The target was the bacterial large ribosomal subunit protein uL29.

Target sequence: MKASELRAKDVAALEQEVKDLLKAHFGLRMQKGTQQLGNTASLRLTRRDIARAKTILAEKKKGAAQ

Starting nanobody, numbered sequentially along the chain: QVQLVESGGGLVQPGGSLRLSCAASGSFDSIDIMGWYRQAPGEQRESVASMILNSPPEYADSVKGRFTISRDNAKNTVALQMNSLKPEDTAVYYCHAFVRHRGEMNDYWGQGTQVTVSS

Backbone model:
């Protein structure tokens, strides 16, 4: 998901998106018996999406606390 | 770098209890998932219990009602209270964490602690 799409979400929606992404990452980890290469790429993409979403969430919370 | 240090494993009789603890140390911004996995000899590592942020804990069906996971975010620790232990619970138990540091997310694992349930 692009940063612009994440920035368009309000705080509540973005908090839910972070939860959904974390659950997706956990689900990929539970598929350990599934062969390797597709899960590895998906784990990397999910990690990047989570990192981006959490950064944007922190920025929104900082602005809202003003 | 994050290190996970487990403690609390050991030998216990069937029906007994153990409490596992895991502490995260090192440099990190947040720990978004903490949990426990286990691996019995000749088997695949399986999820036992996990906490994702402040969501309700998730448990494997085989341990529901007997195991309780709890987390202390201030101390970056996770504990697993294991009650009504069965021989089938015998395994090496691994602490797991999914950690944010310097804008990146990574998985970390402990070295494992042995739990043996035998009369």
């Amino acid at each position: 998901m692009k940063a612009s799409e994440l920035r368009a979400k309000d705080v509540a929606a973005l908090e839910q998106e972070v939860k959904d992404l974390l659950k997706a990452h956990f689900g990929l980890r539970m598929q350990k018996g599934t062969q390797q290469l597709g899960n590895t790429a998906s784990l990397r993409l999910t990690r990047r999406d989570i990192a981006r979403a959490k950064t944007i969430l922190a920025e929104k919370k900082k602005g809202a606390a003003q | 770098q994050v290190q996970l240090v487990e403690s609390g494993g050991g030998l216990v009789q069937p029906g007994g209890s153990l409490r596992l603890s895991c502490a995260a140390s090192g440099s990190f911004d947040s720990i978004d998932i903490m949990g426990w996995y286990r691996q019995a000899p000749g088997e695949q590592r399986e999820s036992v219990a996990s906490m994702i942020l402040n969501s309700p804990p998730e448990y494997a069906d085989s341990v529901k009602g007997r195991f309780t996971i709890s987390r202390d975010n201030a101390k970056n620790t996770v504990a697993l209270q294991m009650n009504s232990l069965k021989p089938e619970d015998t395994a090496v138990y691994y602490c797991h964490a999914f950690v944010r540091h310097r804008g990146e997310m990574n998985d970390y694992w402990g070295q494992g602690t042995q739990v043996t349930v035998s009369s």

All structures and binding effects described here came from computation, and none was measured.

The first trial changed D to E at position 107, in the binder's CDR3, and was computed to be unfavorable. Glutamate keeps the negative charge but carries it one carbon farther out. Neither the starting design nor the variant could be placed reliably on the target, so no contact could explain the difference.

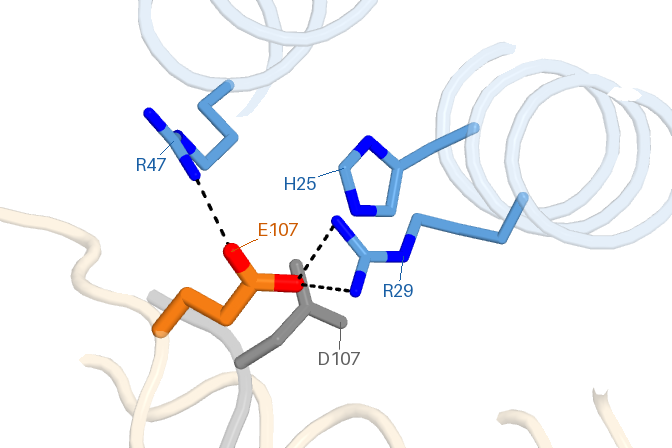
D to E at binder position 107 near target H25, R29 and R47, with the old side chain in gray, the new one in orange and target residues in blue. Only one of the repeated predictions is pictured each time, with dashes for its possible hydrogen bonds; the discussion ignores those that don't recur across predictions.

Substituting F to K at position 98, also in CDR3, gave a predicted loss. A flat, hydrophobic ring became a flexible, positively charged chain, but the binding geometry was uncertain with either residue.

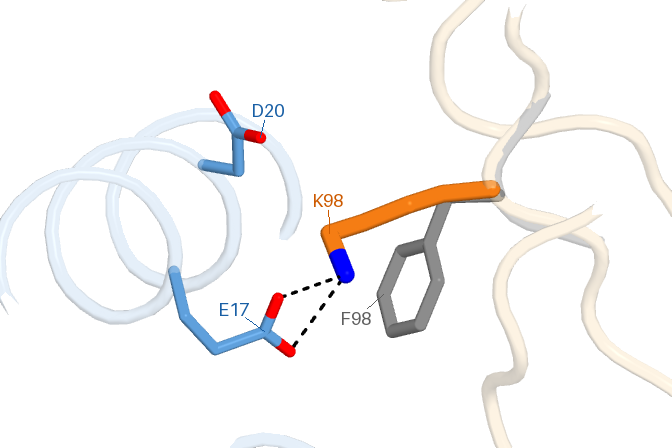
F to K at position 98, with the old binder overlaid on the new pose near target E17 and D20.

The next trial paired L to I at position 53 in CDR2 with D to L at position 107, and the modelled interaction got weaker. One substitution moved a side-chain branch closer to the backbone, and the other removed a charge. No dependable pose emerged, and this trial could not separate their effects.

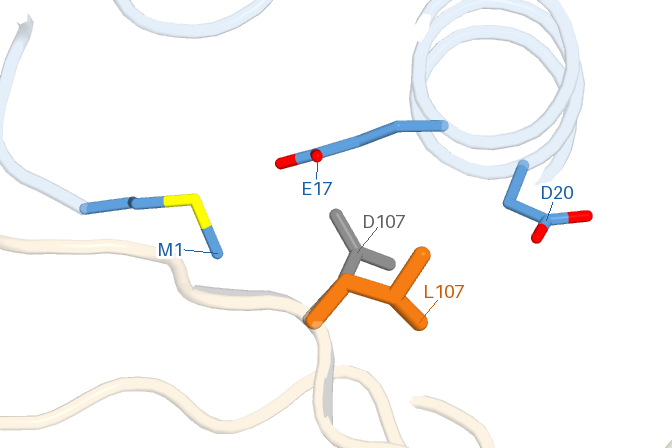
D to L at position 107, with the old binder overlaid on the new pose near target M1, E17 and D20.

Two CDR2 substitutions together, S to M at position 50 and I to W at position 52, were computed to be unfavorable. Both added hydrophobic bulk, which helps only where there is room for it. The placement remained too doubtful to tell whether crowding was responsible.

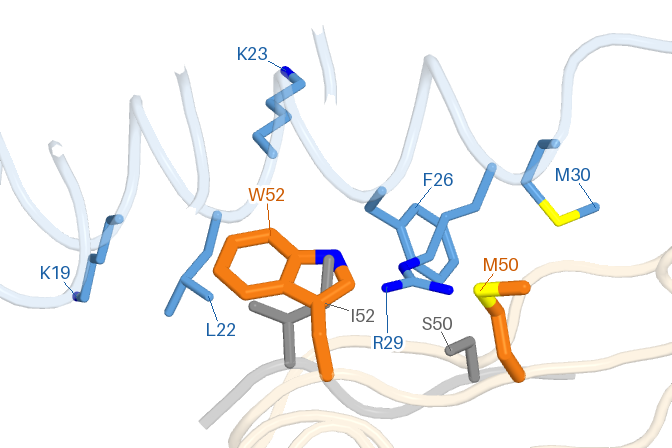
S to M at position 50 and I to W at position 52, with target residues including L22, K23 and F26.

In CDR1, I to Y at position 33 produced a predicted loss. Tyrosine replaced a compact aliphatic group with a ring and a hydroxyl, and the model gave no trustworthy contacts for either.

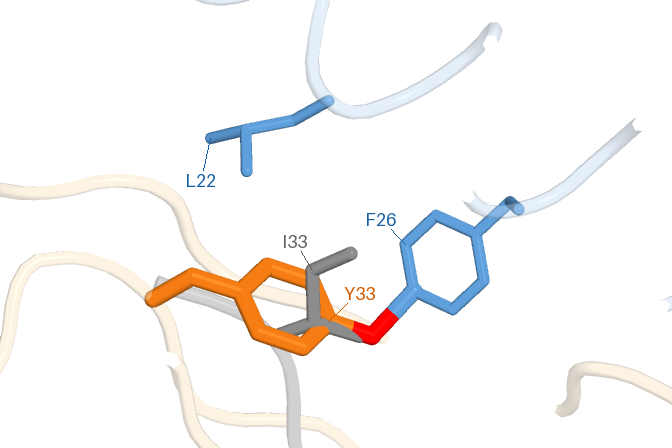
I to Y at position 33 near target L22 and F26.

The modelled interaction weakened with D to M at neighboring position 32. This CDR1 substitution gave up a negative charge for a flexible nonpolar chain. The binder's orientation was still unresolved, leaving the cause open.

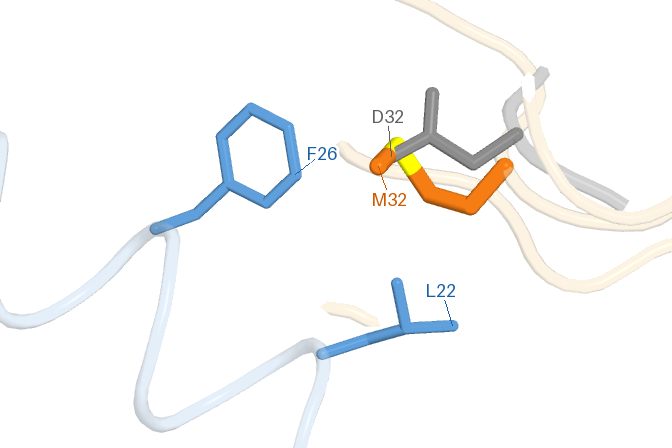
D to M at position 32, with the old binder overlaid on the new pose near target L22 and F26.

Another trial at position 33, I to F, was computed to be unfavorable, again without a reliable pose. Phenylalanine lacks tyrosine's hydroxyl, so the two results together suggested that the ring's size or shape was the drawback.

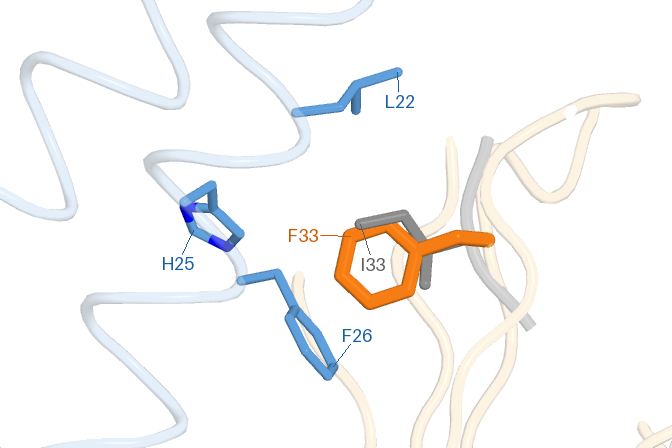
I to F at position 33 near target L22, H25 and F26.

Changing M to T at position 105 in CDR3 led to a predicted loss. Threonine is shorter and more polar, with less surface to bury, but there were no credible contacts to connect that chemistry to the outcome.

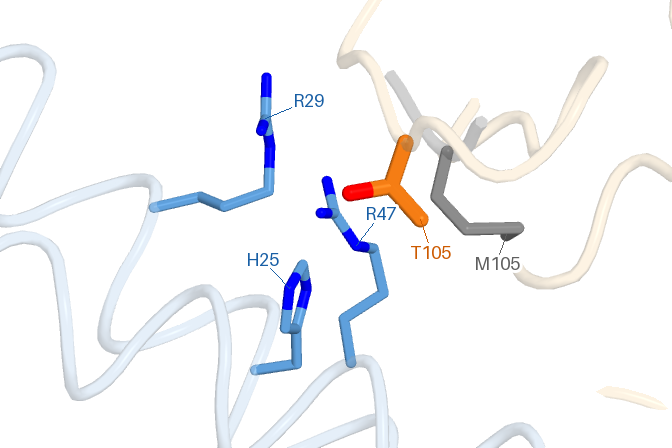
M to T at position 105, with the old binder overlaid on the new pose near target H25, R29 and R47.

Made on its own, D to L at position 107 weakened the modelled interaction. The pose stayed uncertain, but the result showed that this substitution was costly even without the accompanying change at position 53. The starting sequence remained the best design so far.

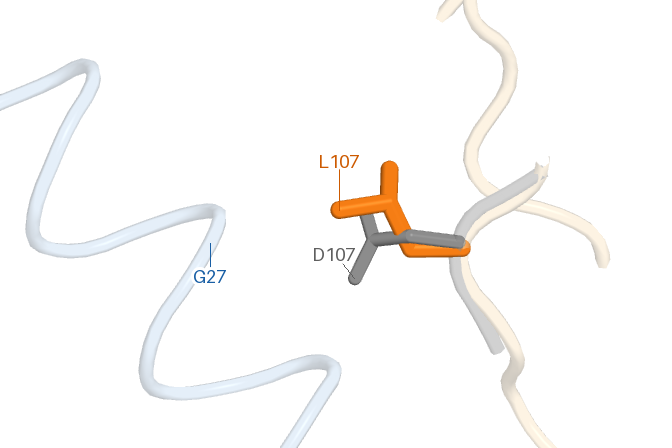
D to L at position 107, with the old binder overlaid on the new pose near target G27.

One residue earlier in CDR3, N to L at position 106 brought a predicted gain. The binder now took up a pose clear enough to interpret, yet its L106 made no consistent contact with the target. The contacts therefore did not explain the gain, although leucine may have helped indirectly by influencing the loop's shape. This variant became the best design so far, and later trials kept L106.

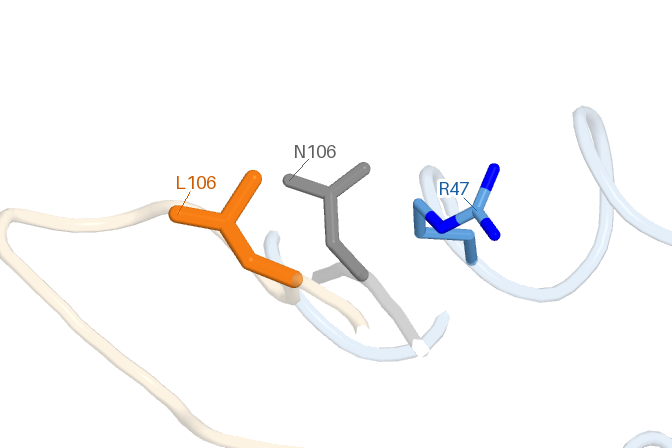
N to L at position 106, shown with target R47.

The combination of S to D at position 50 and I to D at position 52 caused a large predicted loss. Beforehand, the binder's S50 had rested against target F26, and its I52 against target K23 and F26. With two aspartates there, the pose was no longer reliable. Burying carboxylates against an aromatic ring means stripping away their water with little in return, which probably outweighed any attraction to the lysine. Neither substitution could be blamed individually.

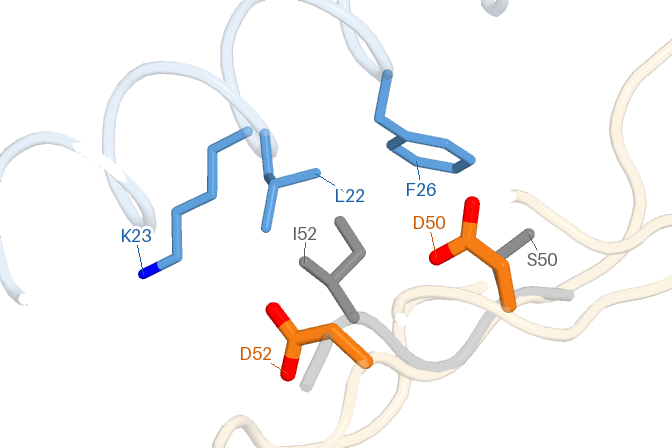
S to D at position 50 and I to D at position 52, with the variant overlaid on the earlier design's pose near target L22, K23 and F26.

With N to D at position 54 in CDR2, the modelled interaction was essentially unchanged. The binder's asparagine had only grazed target K19, whereas the aspartate formed a salt bridge with it. Such a pair can add little overall, perhaps because water already satisfies both charges when they are apart. The substitution was not carried forward.

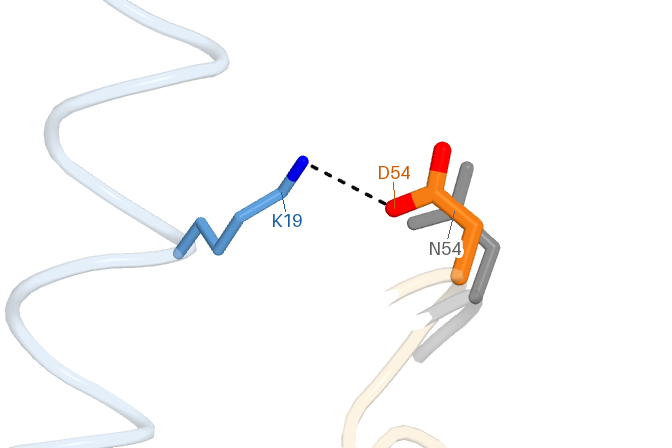
N to D at position 54 beside target K19.

Next door, S to G at position 55 was computed to be unfavorable. The binder's serine had made only glancing contact with target K19 and K23, yet the glycine variant could not be positioned with confidence. Such light contacts hardly accounted for the result. Glycine's extra backbone freedom may instead have loosened CDR2.

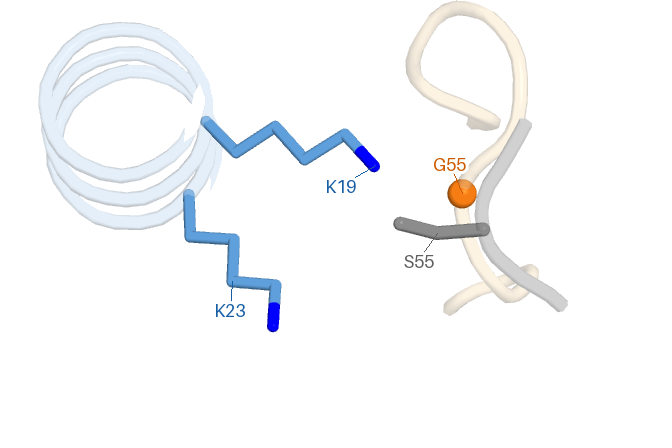
S to G at position 55 near target K19 and K23.

A trial combining E to I at position 58 in CDR2 with R to F at position 100 in CDR3 yielded a large predicted gain. Binder residue 58 lay against target F26 both before and after, but isoleucine offered the ring a nonpolar partner in place of a charged one. The binder's R100 had hydrogen-bonded to target T55 and the backbone of target A51 while leaning on target K54. F100 kept only the K54 contact. Elsewhere, binder M105 gained contact with target K54, and binder F98 lost contact with target I50.

The better match to target F26 may have helped, as may removing a positive charge from beside target K54, but neither substitution was tested alone. Both joined L106 in the best design so far.

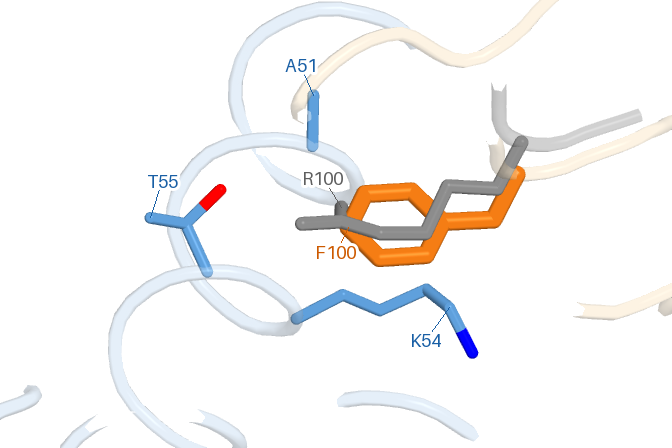
R to F at position 100 near target A51, K54 and T55.

F to V at position 98 made the modelled interaction much weaker. The binder's phenylalanine had nestled against target L22, H25 and R47, while valine kept no lasting contact. Binder M105 shifted from target A51 and K54 to target H25 and R47, binder F100 picked up target A51, and the salt bridge from binder E46 to target K32 disappeared. Valine was apparently too short to span the site, and the rearranged neighbors did not make up for it.

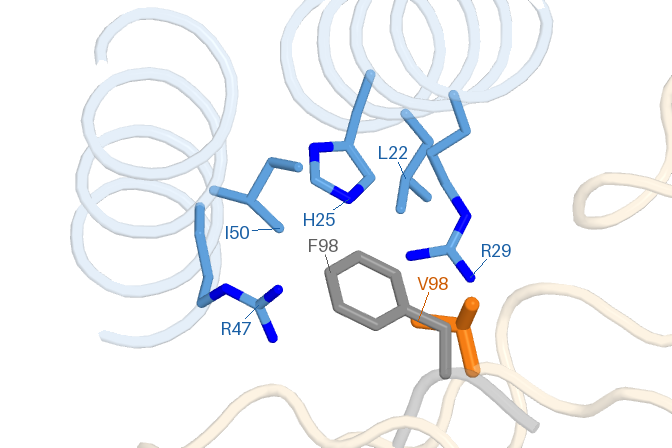
F to V at position 98 among target L22, H25, R29, R47 and I50.

F to N at the same position was also computed to be strongly unfavorable. Of the ring's three partners, asparagine merely brushed target L22. Binder M105 again left target A51 and K54 and met target H25, while binder F100 reached target A51 and binder N54 gained a hydrogen bond to target K19. Since smaller residues, both polar and nonpolar, incurred predicted losses here, as lysine had earlier, the broad aromatic surface seemed to be what mattered.

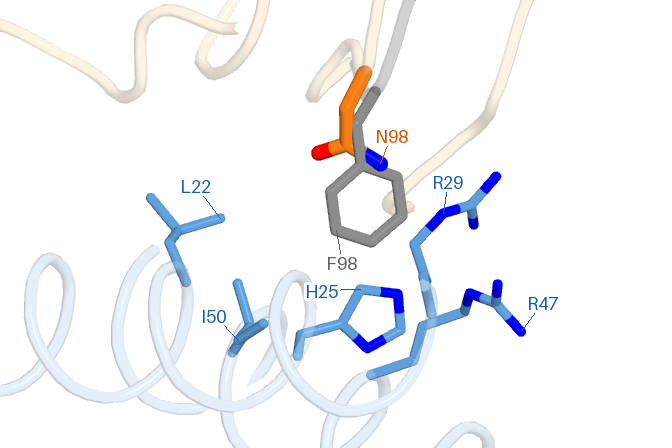
F to N at position 98 among target L22, H25, R29, R47 and I50.

Substituting F to Y at position 100 made no appreciable difference to predicted binding. Tyrosine preserved the contact with target K54 and added a hydrogen bond to target T55. Meanwhile, binder S47 lost contact with target M30, and binder M105 with target K54. The new bond may have been offset by those changes, or simply worth little, and F100 was retained.

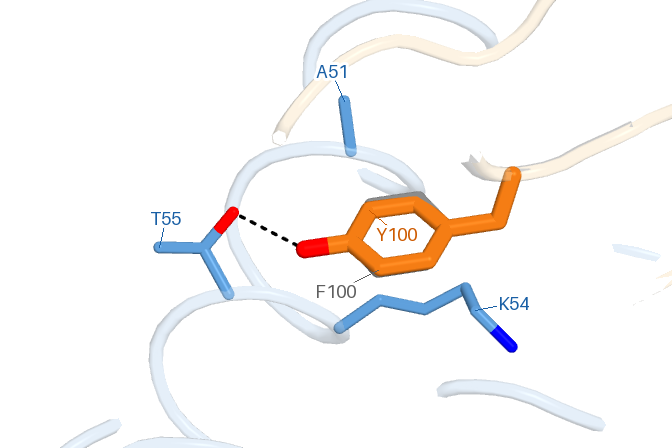
F to Y at position 100 near target A51, K54 and T55.

The best design overall carried three substitutions: E to I at position 58, R to F at position 100 and N to L at position 106. It represented a large predicted gain over the start, with moderate confidence in the modelled interface.

Final sequence: QVQLVESGGGLVQPGGSLRLSCAASGSFDSIDIMGWYRQAPGEQRESVASMILNSPPIYADSVKGRFTISRDNAKNTVALQMNSLKPEDTAVYYCHAFVFHRGEMLDYWGQGTQVTVSS

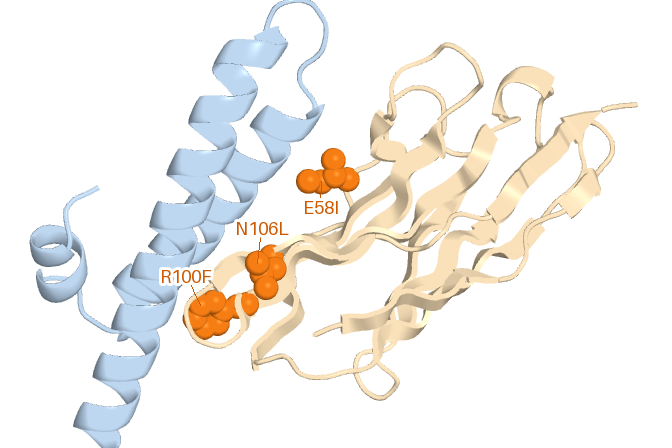
The whole final complex, with the target in pale blue, the binder in pale orange and the side chains that differ from the start as orange spheres.

Taken together, the predictions favored nonpolar cover for the target's helical surface around L22 and F26. Binder F98, against target L22, H25 and R47, had the clearest support and called for a large aromatic side chain. Binder I33, I52 and L53 also covered target L22, while binder S50, I52 and I58 met target F26, a patch that appeared to suit small or aliphatic residues. Binder M105 supplied a long nonpolar chain against target I50, A51 and K54. At binder position 100, phenylalanine and tyrosine served about equally beside target K54, and leucine was favored at 106 despite making no steady contact.

Around this core, the final model paired binder acids with target bases: D32 with K54, E46 with K32, and D107 with R29 and R47. Hydrogen bonds linked binder S30 to target K54 and binder H96 to target R29. The predictions favored keeping aspartate at 32 and 107, although those trials lacked reliable poses. They argued against shrinking F98, placing rings at 33, using glycine at 55, or making 50 and 52 both acidic or both bulky. An added salt bridge or hydrogen bond was not in itself enough for a predicted gain.